The target is a DUF3168 domain-containing protein, with this sequence: MSISISKHIYSKLSNSIELASLVGDKIYTISTKSETTFPFIVYKRSELIPNHTKDRYDTGDKVTVEVIVATDNYFDSIKVAEAVRVALDGNRGKYDTFNVIDSKLLSADEDFIEDTFIQRLVFSFETDTE

The starting design is a 65-residue minibinder: MTDEEEEQFIKSFIGLHIVYMMFLGLDDSPEGKREGYRFLEEQIPEQYERFKELLKRRGEKDPLN

Predicted starting complex, target first:
Amino acid sequence: MSISISKHIYSKLSNSIELASLVGDKIYTISTKSETTFPFIVYKRSELIPNHTKDRYDTGDKVTVEVIVATDNYFDSIKVAEAVRVALDGNRGKYDTFNVIDSKLLSADEDFIEDTFIQRLVFSFETDTE
Amino acid sequence: MTDEEEEQFIKSFIGLHIVYMMFLGLDDSPEGKREGYRFLEEQIPEQYERFKELLKRRGEKDPLN
Repeated sequence: MSISISKHIYSKLSNSIELASLVGDKIYTISTKSETTFPFIVYKRSELIPNHTKDRYDTGDKVTVEVIVATDNYFDSIKVAEAVRVALDGNRGKYDTFNVIDSKLLSADEDFIEDTFIQRLVFSFETDTE
Repeated sequence: MTDEEEEQFIKSFIGLHIVYMMFLGLDDSPEGKREGYRFLEEQIPEQYERFKELLKRRGEKDPLN
């Protein structure tokens, strides 16, 4: 259920007006089929932590998602990363088989590799089932 | 395609390679870089072919050779 967190991530990022102005539709998962020009976003689920609280109903899994911003300009990378945080942080979503009930930014770091500016944002999402 | 557009494509494709190396947990050794390019060739073969052709026009080798 929460393995399908990709629906939530794509929905929030692609519906952001600010991100659309900055990266267009260049929001990718593990694969991309069309354009590979800067700036772009790639994201991946990196970890699922099931809730093991045995005294209570399962209140939800924790899902970790890495979001990578890649640009050819440092300040563009910052603008995109800030827009990613606004689109994802604290937002909820309802889907057929699961809900996202909370989200928070766990870490943010940056890098500069072969003329590519990287912003790496790691988010934790709390989910439940219906 | 203009020279500027080709340069932008090459730079962006190298950036994409870096991101997928990070996702695949590959190091920057020659074999790690090769494995990252093999992944891109498998996942986006048309774009990899364009990248290879642009490198060839600049006298550079296919990263997988």

The site is a set of target strands bearing F40, V42, I68 and I118, flanked by a loop from I30 to F38 and another holding E114. The binder lays its first helix across this surface. Every structure and change in binding here is computed, not measured. Each candidate carries binder mutations and is compared with the reference, the best design so far.

Problem: Should we expect F9->Y + Y20->I to boost binding?

Solution: No, expect about the same. In the first helix, Y9 reaches target E35, while I20 gives up tyrosine's hydrogen bonds to the backbone of target T29 and I30 and most of its packing. Gain and loss may cancel. The reference stays.

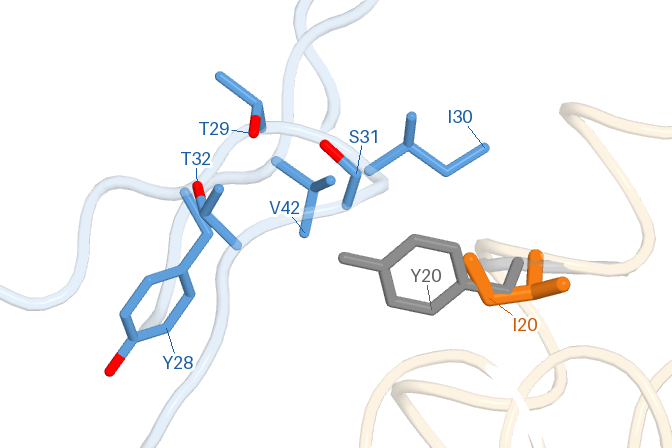
Y20->I near target T29, I30 and V42, with the old side chain gray, the new one orange and target residues blue. Each close-up shows one of several predicted models, with close polar atoms joined by dashes; the description keeps to bonds found in a majority of the models.

Problem: Is S12->V + L16->F predicted to weaken or strengthen the grip?

Solution: It is predicted to weaken it. F16 adds contacts with target Y28 and T36, but V12 lacks the hydroxyl for serine's hydrogen bond to the backbone of target F38. Extra packing may not repay that loss, though either mutation could be responsible.

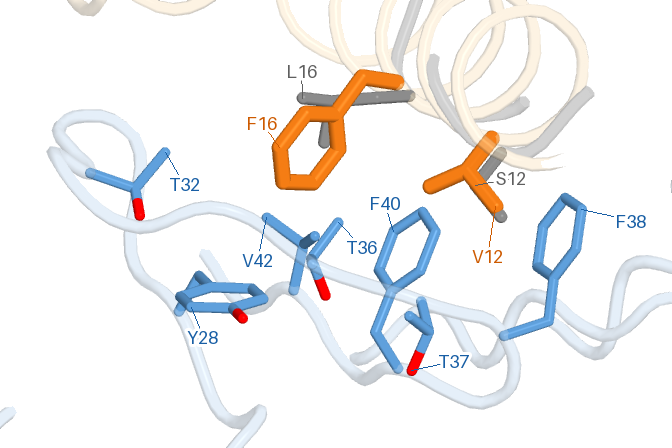
S12->V + L16->F among target Y28, T36, F38 and F40.

Problem: How does I18->V + R50->K + R57->K compare with the reference?

Solution: It is predicted to bind more tightly, and becomes the reference. The smaller V18 keeps isoleucine's contacts with target I113 and E114. Positions 50 and 57, in the third helix, have no steady target partner before or after. These contacts do not explain the gain.

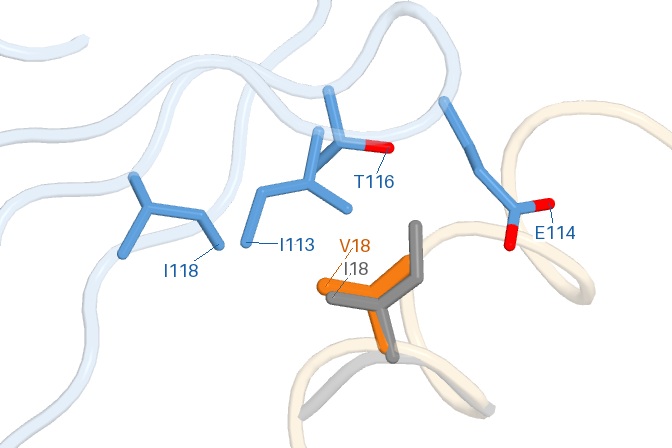
I18->V beside target I113, E114 and I118.

Problem: Would one anticipate a drop in predicted binding from G15->A + Y20->N + I44->Q?

Solution: Yes, weaker binding is predicted. A15 presses against target F38, F40 and T116, which glycine only grazes. N20 loses tyrosine's bond to the backbone of target T29 and its packing against target I30 and V42. Binder loop position 44 still meets target K33. Crowding or lost packing may be the cost.

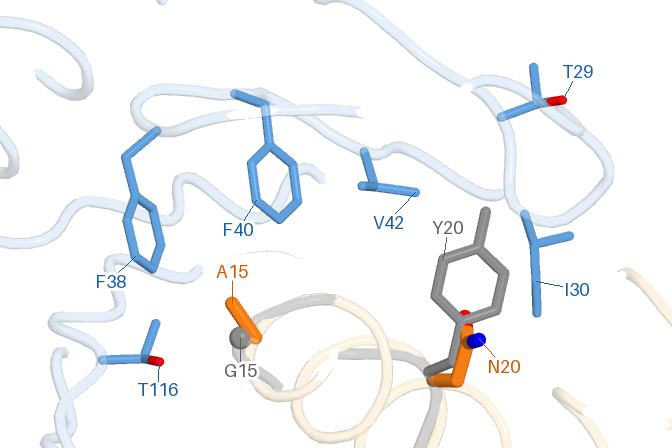
G15->A + Y20->N with target I30, F38, F40 and V42.

Problem: Should we expect I44->Q alone to boost binding?

Solution: Yes, a boost is predicted, and the mutation is kept. Glutamine lies against target K33 as isoleucine does, and its polar amide may better suit that charged neighbor, though no new bond appears. The previous candidate's decline therefore probably comes from its other mutations.

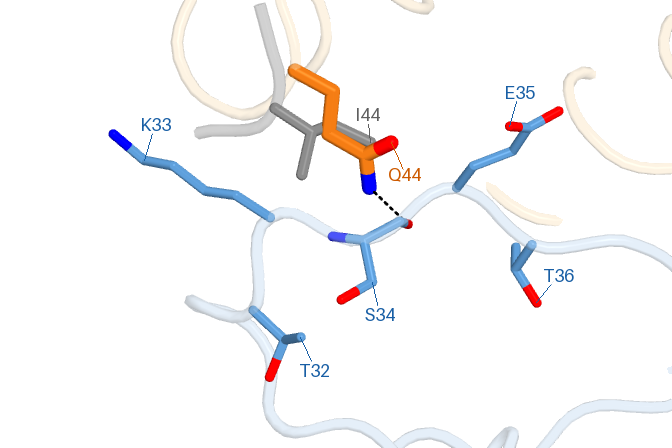
I44->Q beside target K33, S34 and E35.

Problem: Is V18->L + Q43->H expected to loosen or tighten the binder's hold?

Solution: It is expected to loosen it greatly. V18 touches target I113, E114 and I118, whereas L18 keeps only I113, and binder I14 also leaves target E114. Position 43, in the second helix, merely brushes the target either way, so leucine's shape is the likelier cause.

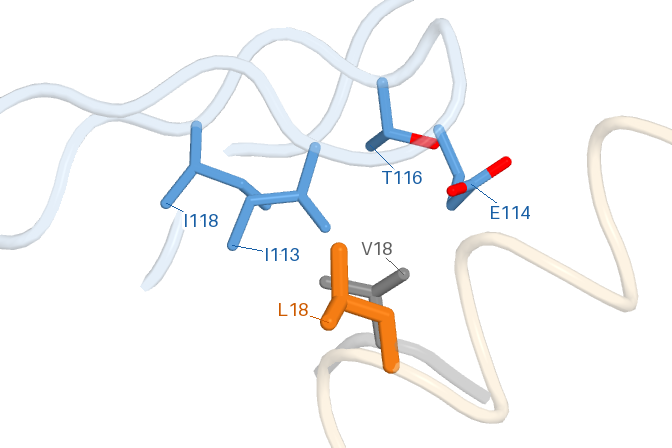
V18->L near target I113, E114 and I118.

Problem: How does I14->R + V18->K + Q47->H fare against the reference?

Solution: It is predicted to bind more weakly. K18 forms a salt bridge with target E114, and H47, in the third helix, bonds to the backbone of target K33. However, R14 loses isoleucine's contact with target E114, and K18 leaves target I118. New polar bonds apparently fail to replace that packing.

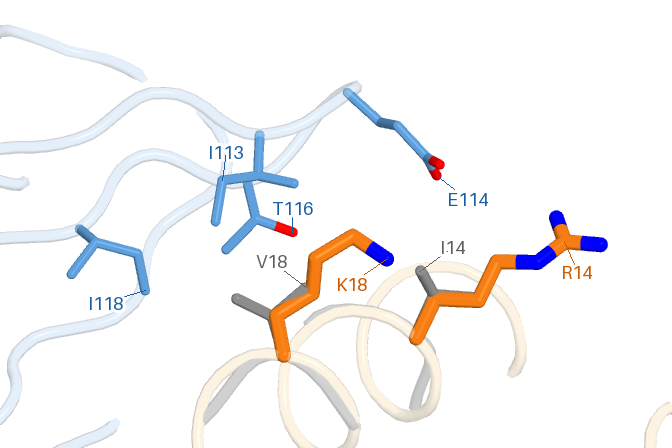
V18->K + I14->R near target I113, E114 and I118.

Problem: Is V18->Y + F23->Y predicted to bind less well than the reference?

Solution: Yes, far weaker binding is expected. Y23 gains a hydrogen bond to the backbone of target V42 but leaves target Y43. Y18 retains only target I113, and binder M22 comes off target I118. The added bulk may keep the helix from seating.

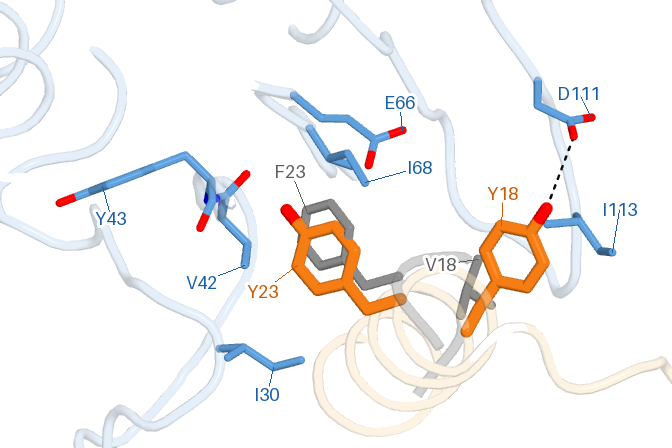
F23->Y + V18->Y with target V42, Y43, I68 and I113.

Problem: Should we expect a boost from Y20->D + K56->R?

Solution: No, expect essentially no change. D20 trades tyrosine's hydrogen bond to the backbone of target I30 for a salt bridge with target K33, perhaps an even exchange. Binder position 56 has no steady target contact. Neither mutation is kept.

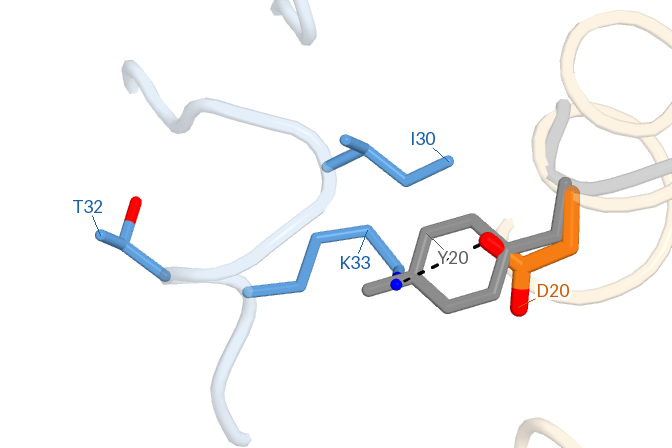
Y20->D beside target I30, T32 and K33.

Problem: Is Y20->D + M21->S predicted to weaken or strengthen the grip?

Solution: It is predicted to strengthen it, and both mutations join the reference. D20 again pairs with target K33, while binder L16 gains target K33 and T36. Comparison with the previous candidate suggests that M21->S contributes, but neither residue at 21 steadily touches the target, so the contacts cannot say how.

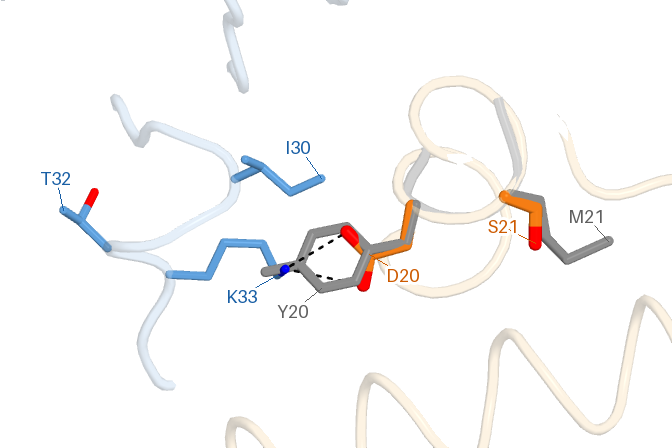
Y20->D + M21->S with target I30, T32 and K33.

Problem: How does S12->E compare with the reference?

Solution: It is predicted to bind far more weakly. Like serine, E12 rests against target T37 and F38 and bonds to the latter's backbone. Farther along the helix, however, binder L16 and D20 both lose target K33. The longer, charged side chain may shift the fit against this target loop.

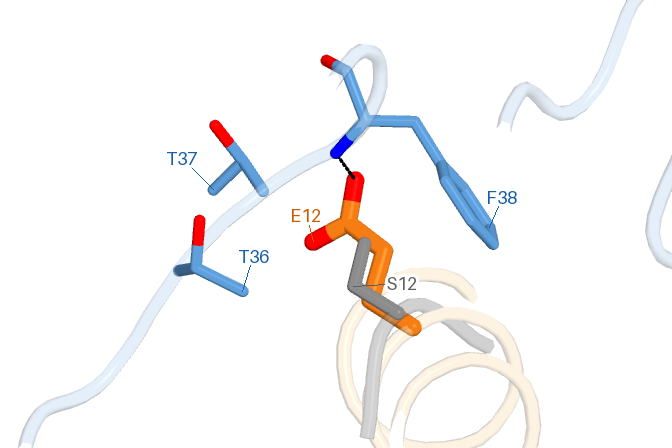
S12->E beside target T36, T37 and F38.

Problem: Would one anticipate poorer predicted binding from V18->I + D20->E + Q44->I?

Solution: Yes, a large loss is predicted. I18 drops target I118, and I44 touches target K33 instead of S34. E20 lies against target I30 and loses the salt bridge despite keeping its charge, which suggests that side-chain length matters for that pairing. The individual costs cannot be separated.

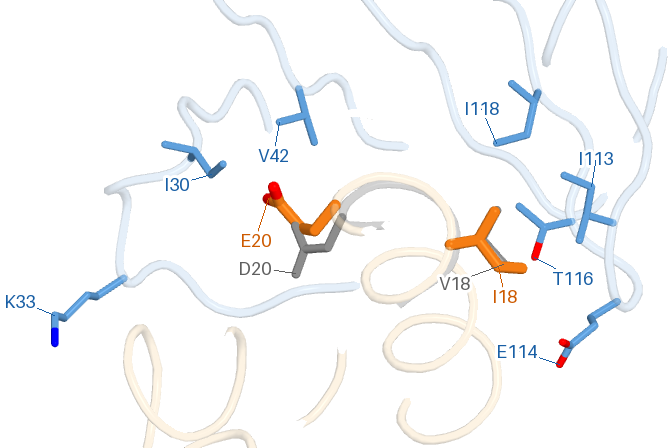
V18->I + D20->E among target I30, K33, I113 and I118.

Problem: Should we expect K11->M + S12->M + V19->E to improve binding?

Solution: No, expect a steep decline. The candidate cannot be placed reliably, so its contacts are unknown. In the reference, K11 grazes target F38, S12 bonds to that residue's backbone, and V19 sits among target F40, V42 and I68. Burying a charge in that hydrophobic patch is a plausible cause.

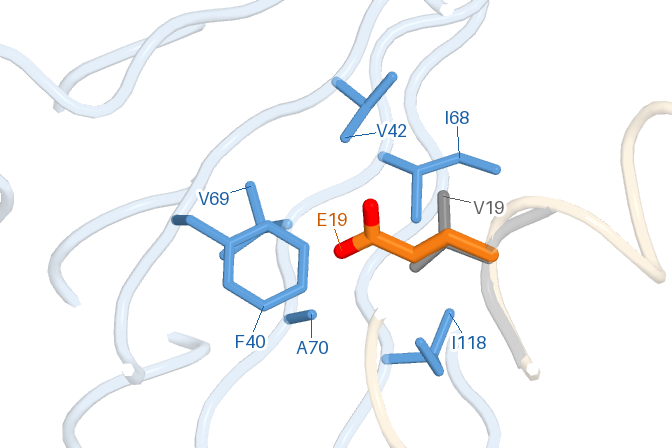
V19->E, laid onto the earlier design's pose, with target F40, V42 and I68.

Problem: Is M22->K + L55->A expected to loosen or tighten the grip?

Solution: Neither; the predicted grip is essentially unchanged, and the reference stays. Lysine's long carbon chain preserves methionine's packing against target I68 and I118, while its tip pairs with target D111. That bridge may only repay the cost of shedding water. Binder position 55 has no steady target partner.

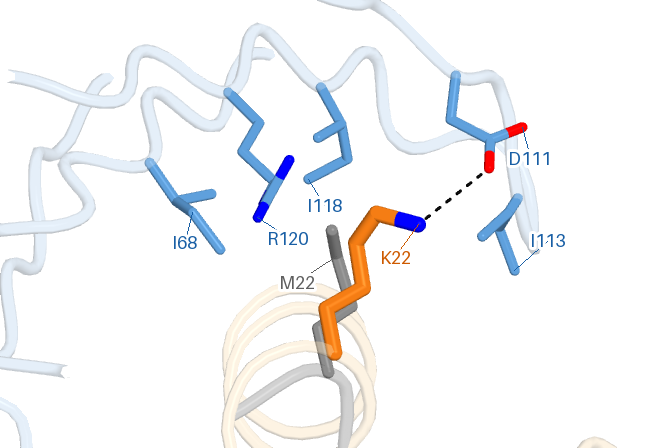
M22->K near target I68, D111 and I118.

Problem: How does L16->F + V19->R + K50->L fare against the reference?

Solution: It is predicted to bind far more weakly, with no trustworthy arrangement on the target. In the reference, L16 touches target K33, T36 and F40, and K50 makes a salt bridge to target E35 that leucine cannot form. R19 again brings charge to the hydrophobic patch, suggesting that neither sign suits it, though neither is tested alone.

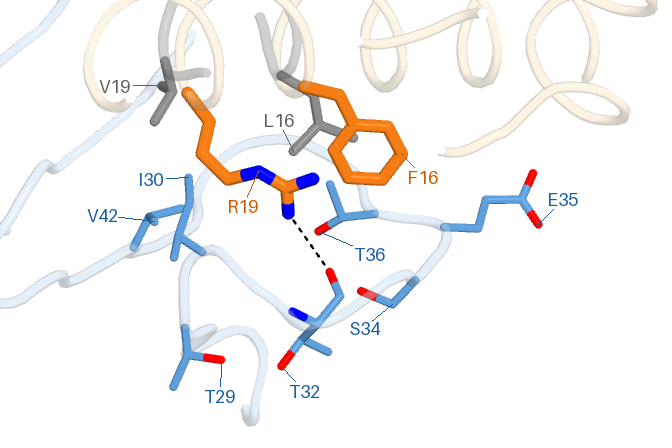
V19->R + L16->F with target I30, T36 and V42.

Problem: Is weaker binding expected from S12->M + D20->W + F23->M?

Solution: Yes, much weaker binding is predicted. M12 and W20 pack more widely, but the hydrogen bond to target F38 and the salt bridge to target K33 disappear. M23 keeps the ring's strand contacts but loses target I30. Broader contact seems a poor substitute for specific pairings.

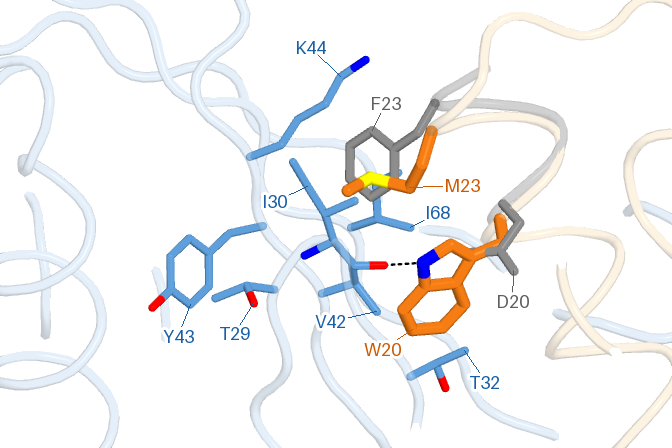
F23->M + D20->W among target I30, V42, K44 and I68.

Problem: Should we expect L16->I + V18->I + Q47->L to boost binding?

Solution: No, expect a decline. I16 exchanges target K33 for T32, I18 exchanges target E114 for T116, and L47 adds target S34. Binder D20 also loses its salt bridge. Even modest changes in branching may disturb the fit.

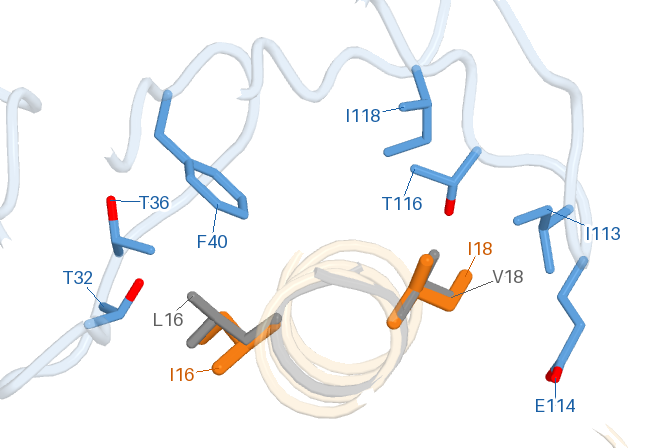
V18->I + L16->I with target T32, F40, I113 and T116.

Problem: Is K11->R predicted to weaken or strengthen the hold?

Solution: Neither; the predicted hold is about the same, and the mutation is not kept. Lysine only brushes target F38, while arginine reaches target D115 and bonds to its backbone. At the rim, competition from water may make such a bond worth little.

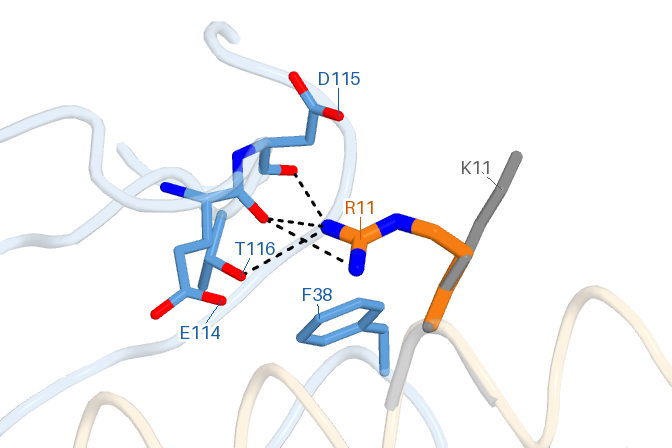
K11->R near target F38 and D115.

Problem: Is D20->Y + Q44->Y expected to bind less well than the reference?

Solution: Yes, far weaker binding is predicted. Y20 regains packing against target I30 and V42 but forfeits the bridge to target K33. Y44 meets target T32 and K33 instead of S34, and binder K50 loses its bridge to target E35. The rings may upset charge pairing along this target loop.

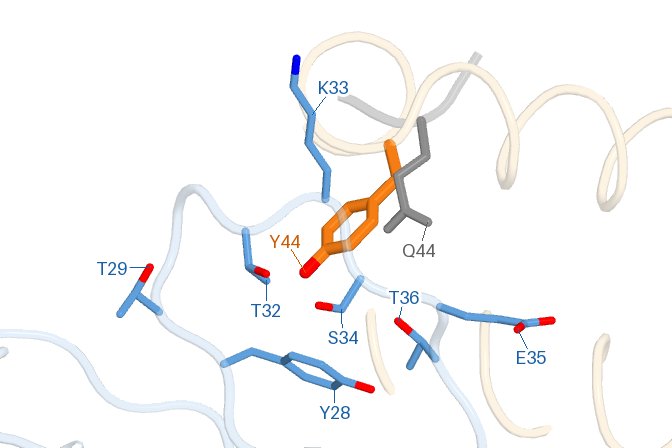
Q44->Y beside target T32, K33, S34 and E35.

The best design carries I18->V + Y20->D + M21->S + I44->Q + R50->K + R57->K. It has a confidently modelled interface and is predicted to bind far better than the start: MTDEEEEQFIKSFIGLHVVDSMFLGLDDSPEGKREGYRFLEEQQPEQYEKFKELLKKRGEKDPLN

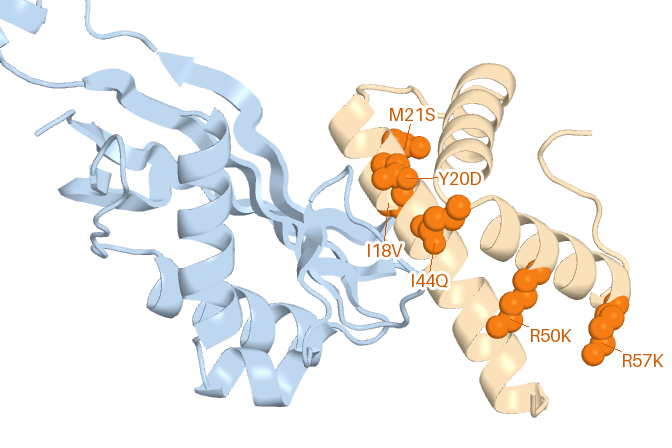
The whole final complex, target pale blue and binder pale orange, with side chains that differ from the start as orange spheres.

What does this target want from a binder? The predictions favor a helix with a closely fitted hydrophobic face: binder L16, V19, M22 and F23 covering target F40, V42, I68 and I118, with I14 and a compact V18 beside target E114. Lysine is tolerated at binder position 22. Along the target's long loop they favor polar partners: a small S12 bonding to the backbone of target F38, a short acidic D20 (alongside S21) facing target K33, Q44 against target S34, and K50 facing target E35.

They disfavor glutamate at binder position 12 and, judging from combined mutations, other larger residues there, charge at 19, anything bigger than valine at 18, and replacement of F23. A new hydrogen bond or salt bridge is not in itself enough to improve predicted binding.